# Mutating a helical minibinder against a DUF3572 family protein

The site on this DUF3572 family protein posed a mixed chemical problem. Its helices presented aliphatic side chains alongside glutamates, small polar groups and an arginine, so a binder had to cover nonpolar surface while accommodating charges of both signs.

Target sequence: MIDSTGHRISAEQAEEIATQALVQMTSDPEQVGRFLATSGIGPEAIRTAAAEPGFLAGVLEFYMSDEALLLAFCENAGIRPTMIAAARHVLAKDLPNDA

Starting binder, 94 residues: SSEEEEEEEEEELLRLVKKMKEKIMEILLAILRGRPYPDLEEDFEELERISEEIRRIVRRGPLSPEMRRIVERWMRLYRFVEEKRERRERRERR

Here is the predicted structure of the unmutated complex.
Amino acid sequence: MIDSTGHRISAEQAEEIATQALVQMTSDPEQVGRFLATSGIGPEAIRTAAAEPGFLAGVLEFYMSDEALLLAFCENAGIRPTMIAAARHVLAKDLPNDA
Amino acid sequence: SSEEEEEEEEEELLRLVKKMKEKIMEILLAILRGRPYPDLEEDFEELERISEEIRRIVRRGPLSPEMRRIVERWMRLYRFVEEKRERRERRERR
């Protein structure tokens, strides 16, 4: 039922959603630490990691692995959880899986 | 001359939107690297100044539908950034 709008979000919309999730993550030092630890990104590598095409998809994957975090973000941002999954799918579509 | 003025305004608006996108990402990456908020006050002030310049252009006259959509998307993100900053500052003042 959300397929006509939720499954067909544009790359620009997906980028906006992922950036919004990053904005919320950065407002909470505990979540920043968790993201960096689980992603294996050290402070010296953050600029390089952020330039990778899969960075924003990785931000959404972080949220999707923590249901409470995901639902809190969706409530605060006014975004349905299915839109998060759709955005991650769009952002991950061109990623090399072996990288 | 009227068409030239509209093109110049849209070109200026695109530059401002690009600056806003770049500044937002710069701020977010600095926070990820562990920069404390006091070190970022000037960056947030610059971000606010960019948003004010965008608003001034938007108020001068009509925008093409495409430009209006772009501006609205990024101004919405800017308001979200400011909302999170204000909540963080309020929490620290308690």

All structures, and every gain, loss or neutral effect described here, were computational estimates rather than measurements.

In the starting model, M25, L28, L29, I31 and L32 on binder helix 1 covered a largely nonpolar target surface that included L22, V23, T26, I46 and A50. Binder helix 3 ran along the target from E16 to S27. Each candidate was built on and compared with the baseline, the best design up to that point.

## R76K and K84Q

When R76K and K84Q were introduced, the predicted complex was about as tight as before. On helix 3, K76 grazed target A77, where arginine had made no lasting contact. K84 had rested against target S27, whereas Q84 hydrogen-bonded to it and met target V23. These contacts brought no evident benefit, and the starting design remained the baseline.

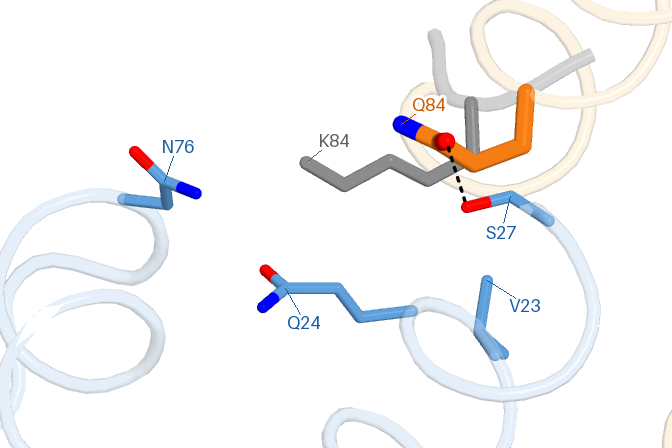
K84Q beside target V23, Q24 and S27, with the old side chain gray, the new one orange and target residues blue. The close-ups each come from a single predicted structure, whose polar contacts are dashed; some don't hold up in repeat predictions, and the text doesn't count them.

## R33E

The R33E variant was predicted to bind more tightly than the baseline. On helix 1, R33 had touched target I46 but placed its positive charge near target R47. Glutamate kept the I46 contact and formed a salt bridge with R47, so replacing repulsion with attraction probably contributed. Binder W74 also gained contacts with target E12 and E15. R33E was carried forward as the new baseline.

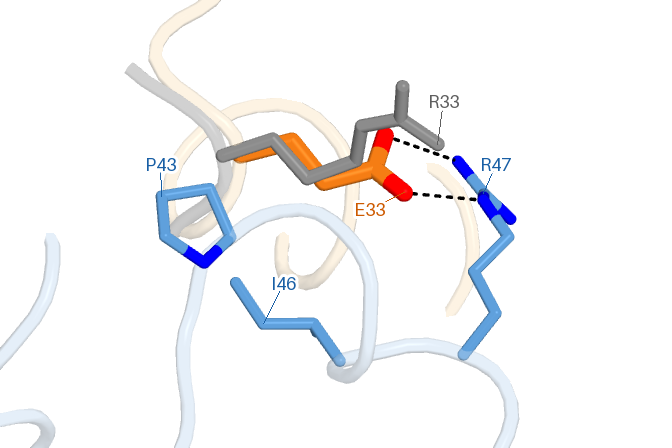
R33E with target P43, I46 and R47.

## E33W and V81M

The variant carrying E33W and V81M lost predicted affinity. W33 lay against target P43, I46 and R47 and hydrogen-bonded to the P43 backbone, but gave up the salt bridge. On helix 3, M81 met target V23, as valine had. A large ring may have suited the charged R47 poorly, although either mutation could have been responsible. Neither was kept.

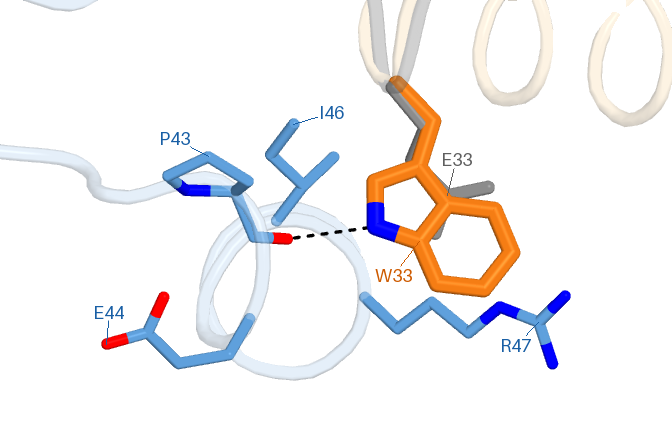
E33W with target P43, E44, I46 and R47.

## L29K and F80L

Taken together, L29K and F80L appeared to disfavor binding strongly in the model. L29 on helix 1 had nestled among target I46, A50 and F55, while lysine kept only A50, adding a hydrogen bond to its backbone. F80 on helix 3 had covered target Q20, V23 and Q24, while leucine only brushed Q20 and V23. Placing a charge in a nonpolar patch was a plausible cost, and the pair was discarded.

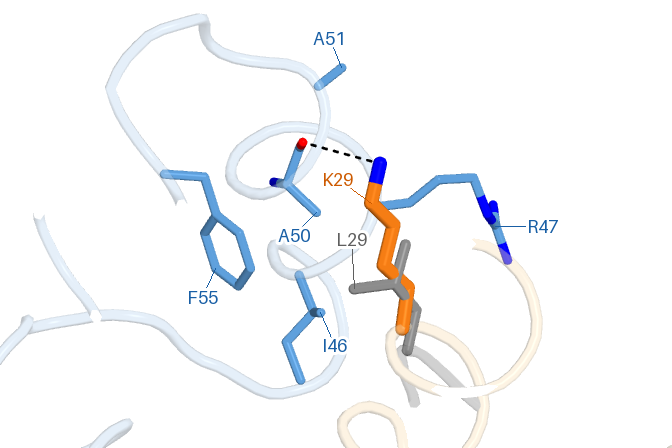
L29K with target I46, R47, A50 and F55.

## R94Q

When R94Q was introduced, computed binding was essentially unchanged. Neither side chain at the binder's C-terminus made a stable contact with the target, consistent with a position outside the interface. The baseline was retained.

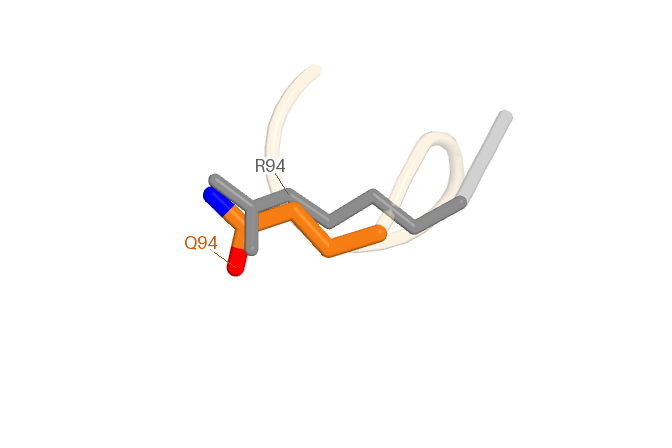
R94Q, with no target residue close enough to be drawn.

## L77Y and F80S

The variant with L77Y and F80S was predicted to bind far less tightly than the baseline. L77 on helix 3 had sat against target T19 and Q20. Tyrosine hydrogen-bonded to Q20 but traded T19 for E16, and S80 only skimmed target V23. Binder W74 also lost target E12 and E15. The larger ring at 77 may have unsettled the helix, though the lost ring at 80 could also have mattered. Both mutations were dropped.

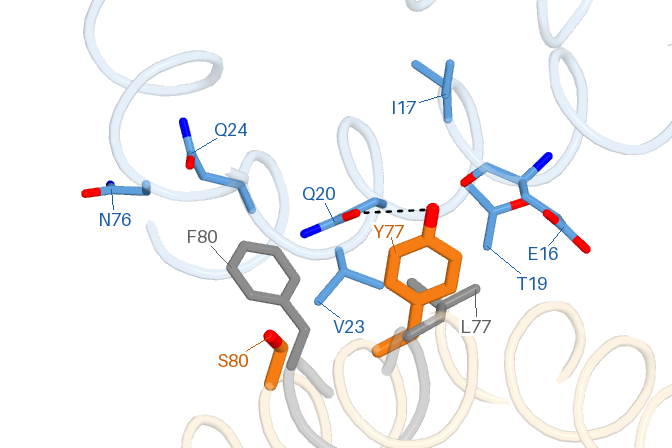
L77Y and F80S with target E16, T19, Q20, V23 and Q24.

## E26K and E33D

The variant with E26K and E33D lost modelled affinity. On helix 1, E26 had lightly touched target R47, and lysine made no lasting contact. D33 preserved the salt bridge to R47 but no longer lay against R47 or target I46. The shorter side chain and the added positive charge near R47 were both possible causes, and the pair was not kept.

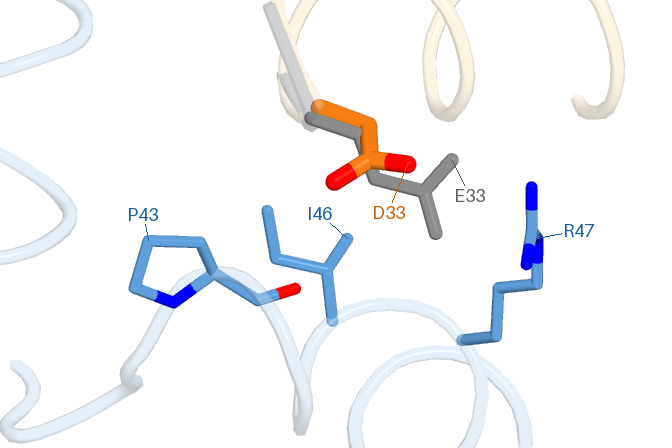
E33D with target P43, I46 and R47.

## F80Q and R88E

In combination, F80Q and R88E appeared neutral for predicted binding. Q80 only brushed target Q20 and V23, and E88, farther along helix 3, gave up the arginine's contact with target P29. Meanwhile, binder W74 reached target T19 and binder K84 hydrogen-bonded to target T26, perhaps offsetting those losses. The baseline stood.

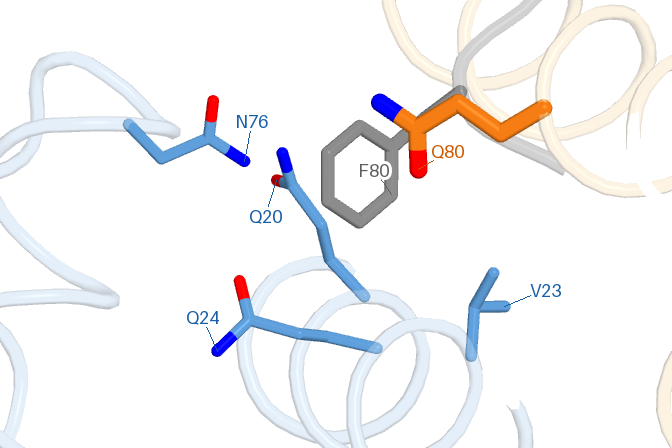
F80Q with target Q20, V23 and Q24.

## R88L

When R88L was introduced, the modelled complex was about as tight as the baseline. Leucine, like glutamate, lost the contact with target P29, which suggested that this contact contributed little. The mutation was not adopted.

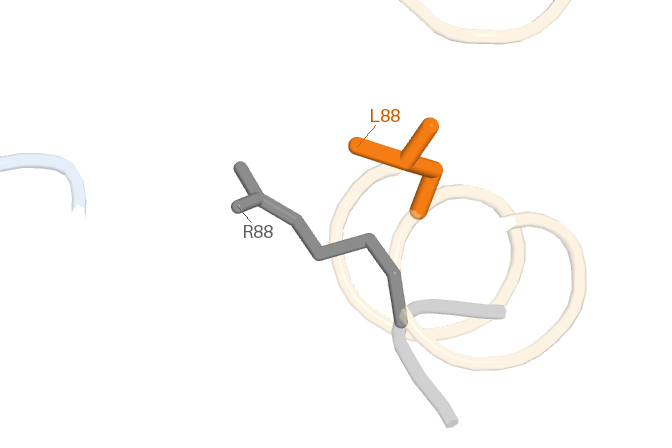
R88L, shown with the old binder laid onto the new pose and no target residue close enough to be drawn.

## L29I and E33K

The variant with L29I and E33K was predicted to bind about as tightly as the baseline. I29 kept target A50 and met R47, but left I46 and F55. K33 touched target I46 and again placed a positive charge near R47. The contacts did not explain this tolerance, which showed that the salt bridge was not indispensable in the model. Neither mutation was carried forward.

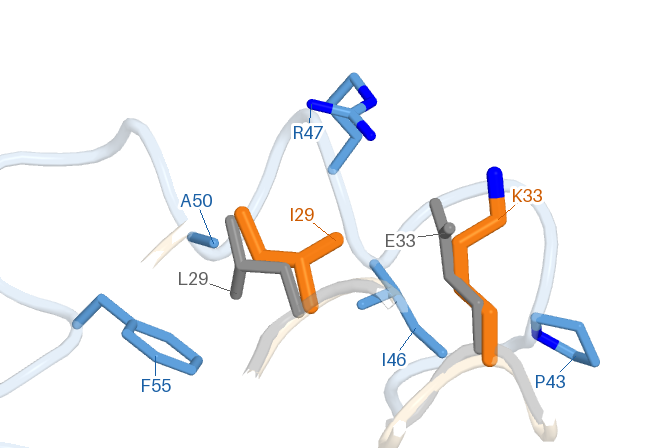
L29I and E33K with target P43, I46, R47, A50 and F55.

## R73L and W74N

The variant with R73L and W74N kept its predicted affinity. On helix 3, R73 had formed a salt bridge with target E12 and touched Q13 and E16, whereas leucine simply rested against E12 and E16. W74 had hydrogen-bonded to target E12 and covered E15 and E16, none of which asparagine retained. Binder F80 gained target F73 and A77, so either these contacts compensated or the acidic patch demanded little. The baseline was unchanged.

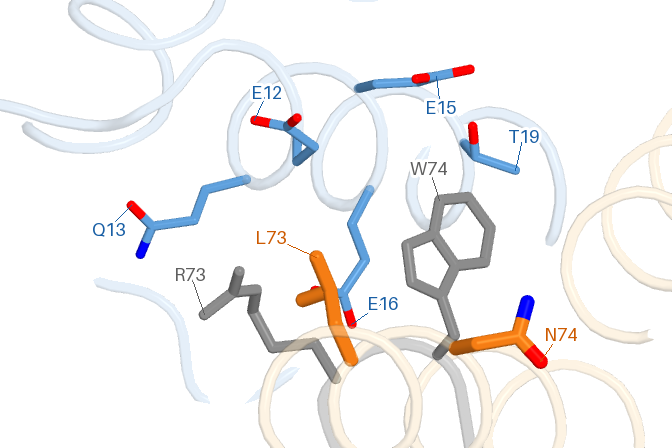
R73L and W74N with target E12, Q13, E15 and E16.

## L28V and V81W

Taken as a pair, L28V and V81W appeared to disfavor computed binding. V28 on helix 1 still met target L22, V23 and T26, and W81 kept target V23 while adding a hydrogen bond to T26. However, binder L29 lost target F55 and binder L32 lost target T26. Shrinking one central side chain and enlarging another may have disturbed the fit, and both mutations were set aside.

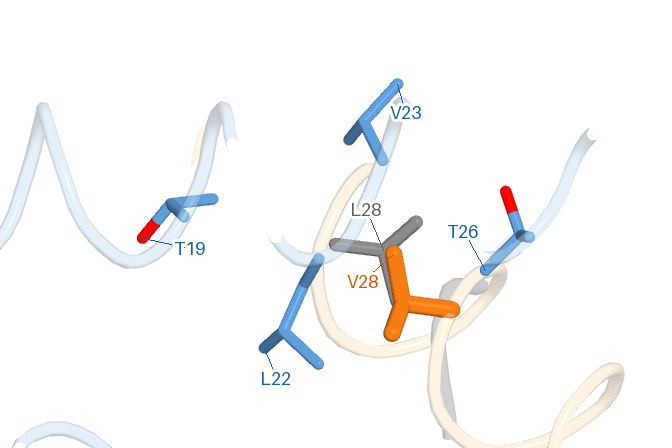
L28V with target T19, L22, V23 and T26.

## F80Q

When F80Q was introduced alone, predicted binding was little different. Glutamine again made only glancing contact with target Q20 and V23, and binder W74 again reached target T19. The aromatic ring therefore seemed dispensable, which shifted suspicion toward L29K and L77Y in the earlier pairs, although leucine and serine at 80 were never tested alone. The baseline was retained.

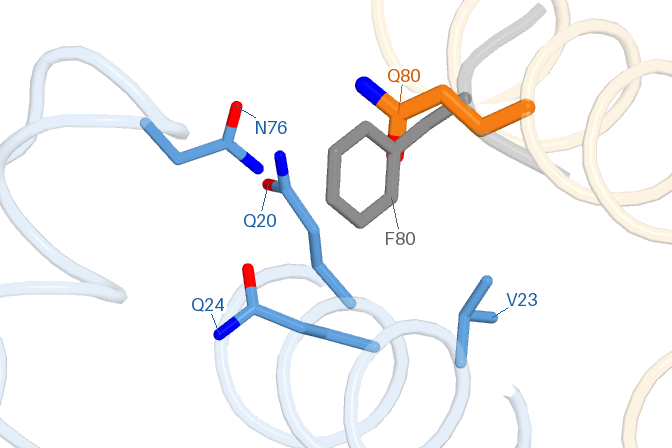
F80Q with target Q20, V23 and Q24.

## L29W and W74K

The variant with L29W and W74K was computed to bind about as tightly as the baseline. W29 touched only target A50, giving up I46 and F55. K74 replaced the tryptophan's contacts with a salt bridge to target E16, and binder F80 gained target F73 and A77. Gains on helix 3 may have masked a loss on helix 1. The pair was not adopted.

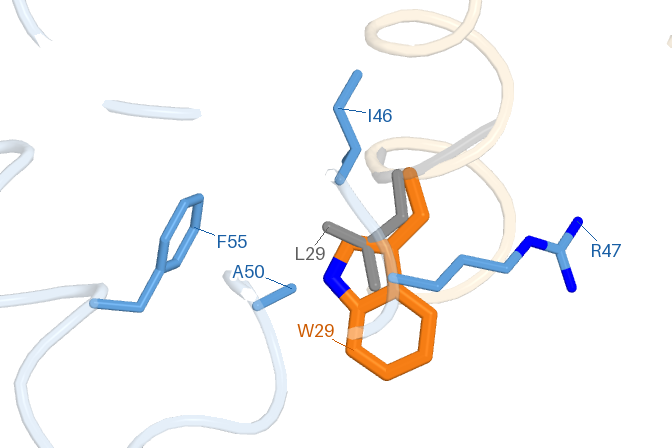
L29W with target I46, R47, A50 and F55.

## L77W

The L77W variant lost a large amount of predicted affinity. Tryptophan met target Q20 and V23 but left T19, and binder W74 lost target E12 and E15, as it had with L77Y. Since W74 had been replaceable, those losses more likely signalled a poorly seated helix than caused the decline. Position 77 apparently had little room for a large ring, and leucine stayed.

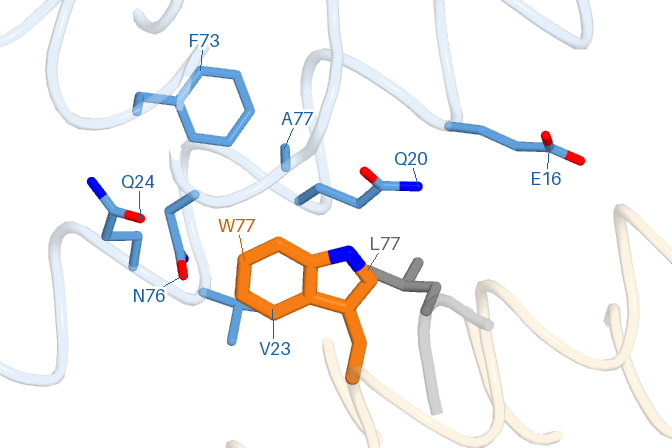
L77W with target E16, Q20, V23 and Q24.

## L29F and E33L

Taken together, L29F and E33L appeared to disfavor modelled binding sharply. F29 kept target A50 but lost I46 and F55, while L33 kept target I46 but lost both the salt bridge and the side-chain contact with R47. Loosening these neighboring contacts at once probably weakened the hold of helix 1. The candidate was discarded.

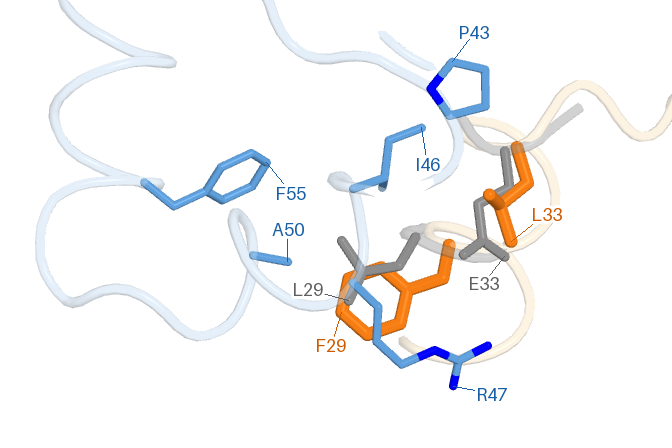
L29F and E33L with target P43, I46, R47, A50 and F55.

## E26D and L29F

When E26D and L29F were introduced, the predicted complex was weaker. D26 lost the faint contact with target R47, F29 reached target A50 and F55 but not I46, and binder M25 lost target L22. Both phenylalanine candidates had now declined, suggesting a poor fit at 29, although the tolerated W29 candidate argued against size alone as the reason. Neither mutation was kept.

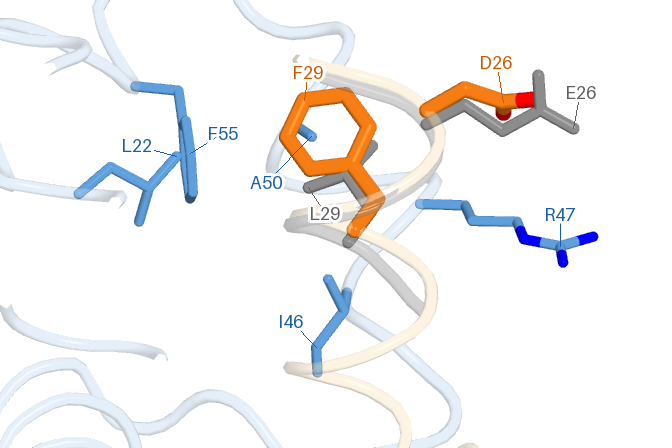
L29F and E26D with target L22, I46, R47, A50 and F55.

## R73N and F80Q

The variant with R73N and F80Q was predicted to bind more tightly than the baseline. N73 gave up the salt bridge to target E12 and the Q13 contact, and instead hydrogen-bonded to E16. Binder K21 on helix 1 gained a salt bridge with target E12, while Q80 again only brushed target Q20 and V23. Because F80Q alone had been neutral, the gain pointed to R73N or to the combination, perhaps because the shorter side chain left E12 available to K21. Both mutations entered the new baseline.

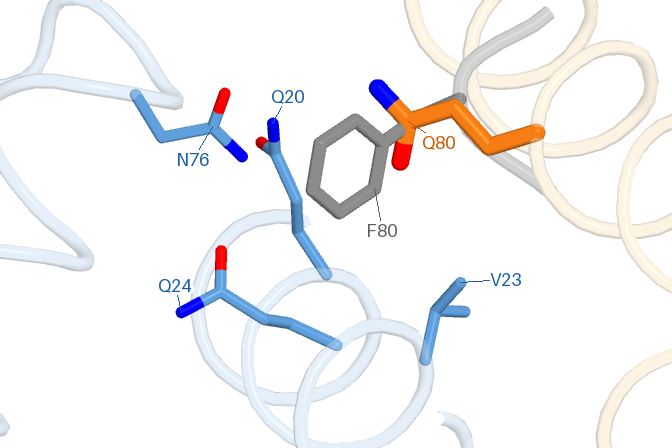
F80Q with target Q20, V23 and Q24.

## L32I and E33Q

The variant with L32I and E33Q kept its computed affinity. On helix 1, I32 retained target T26, V32 and I46 and exchanged L22 for L36. Q33 stayed against target I46 and replaced the salt bridge with hydrogen bonds to R47 and the P43 backbone. A neutral polar group thus seemed able to stand in for the acid in this pairing. The baseline was unchanged.

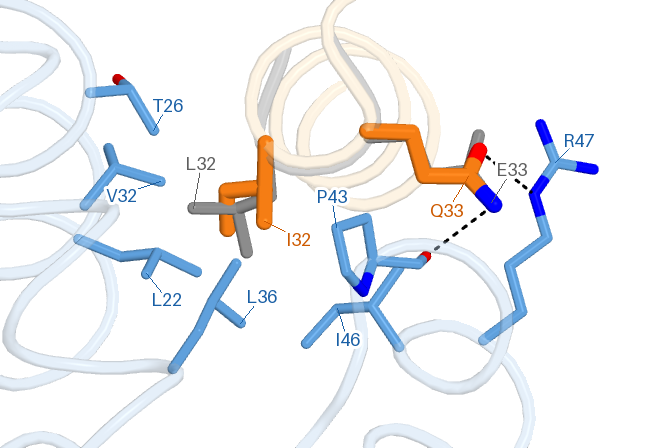
L32I and E33Q with target L22, T26, V32, L36, P43, I46 and R47.

## The final design

The best design carried R33E, R73N and F80Q. It was predicted to bind far better than the starting binder, and its interface was modelled with confidence.

Final sequence: SSEEEEEEEEEELLRLVKKMKEKIMEILLAILEGRPYPDLEEDFEELERISEEIRRIVRRGPLSPEMRRIVENWMRLYRQVEEKRERRERRERR

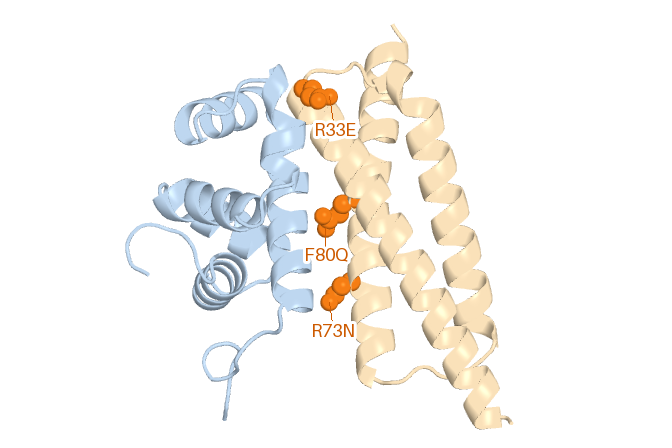
The whole final complex, with the target pale blue, the binder pale orange and side chains that differ from the start as orange spheres.

## What the predictions favored at this site

The predictions favored a mostly aliphatic core, with binder M25, L28, L29, I31, L32, L77 and V81 covering the target surface around T19, L22, V23, T26, I46, A50 and F55. Position 77 gave the clearest warning, since both large rings tried there accompanied steep declines. Lysine or phenylalanine at 29, valine at 28 and larger residues at 81 also looked unfavorable, though each was tested only in pairs. Isoleucine was tolerated in pairs at 29 and 32.

At binder position 33, the predictions favored a long polar side chain that could lie along target I46, preferably glutamate paired with R47. Candidates with glutamine or lysine held level, whereas those with aspartate, leucine or tryptophan declined.

At the target's acidic patch of E12, E15 and E16, the favored arrangement combined salt bridges from binder K21 with hydrogen bonds from N73 and W74, although W74 appeared replaceable. Binder K84 supplied hydrogen bonds to target T26 and S27, position 80 accepted glutamine, and positions 88 and 94 mattered little. Overall, the predictions favored preserving the leucine-rich core and refining its polar rim over adding bulk to the center.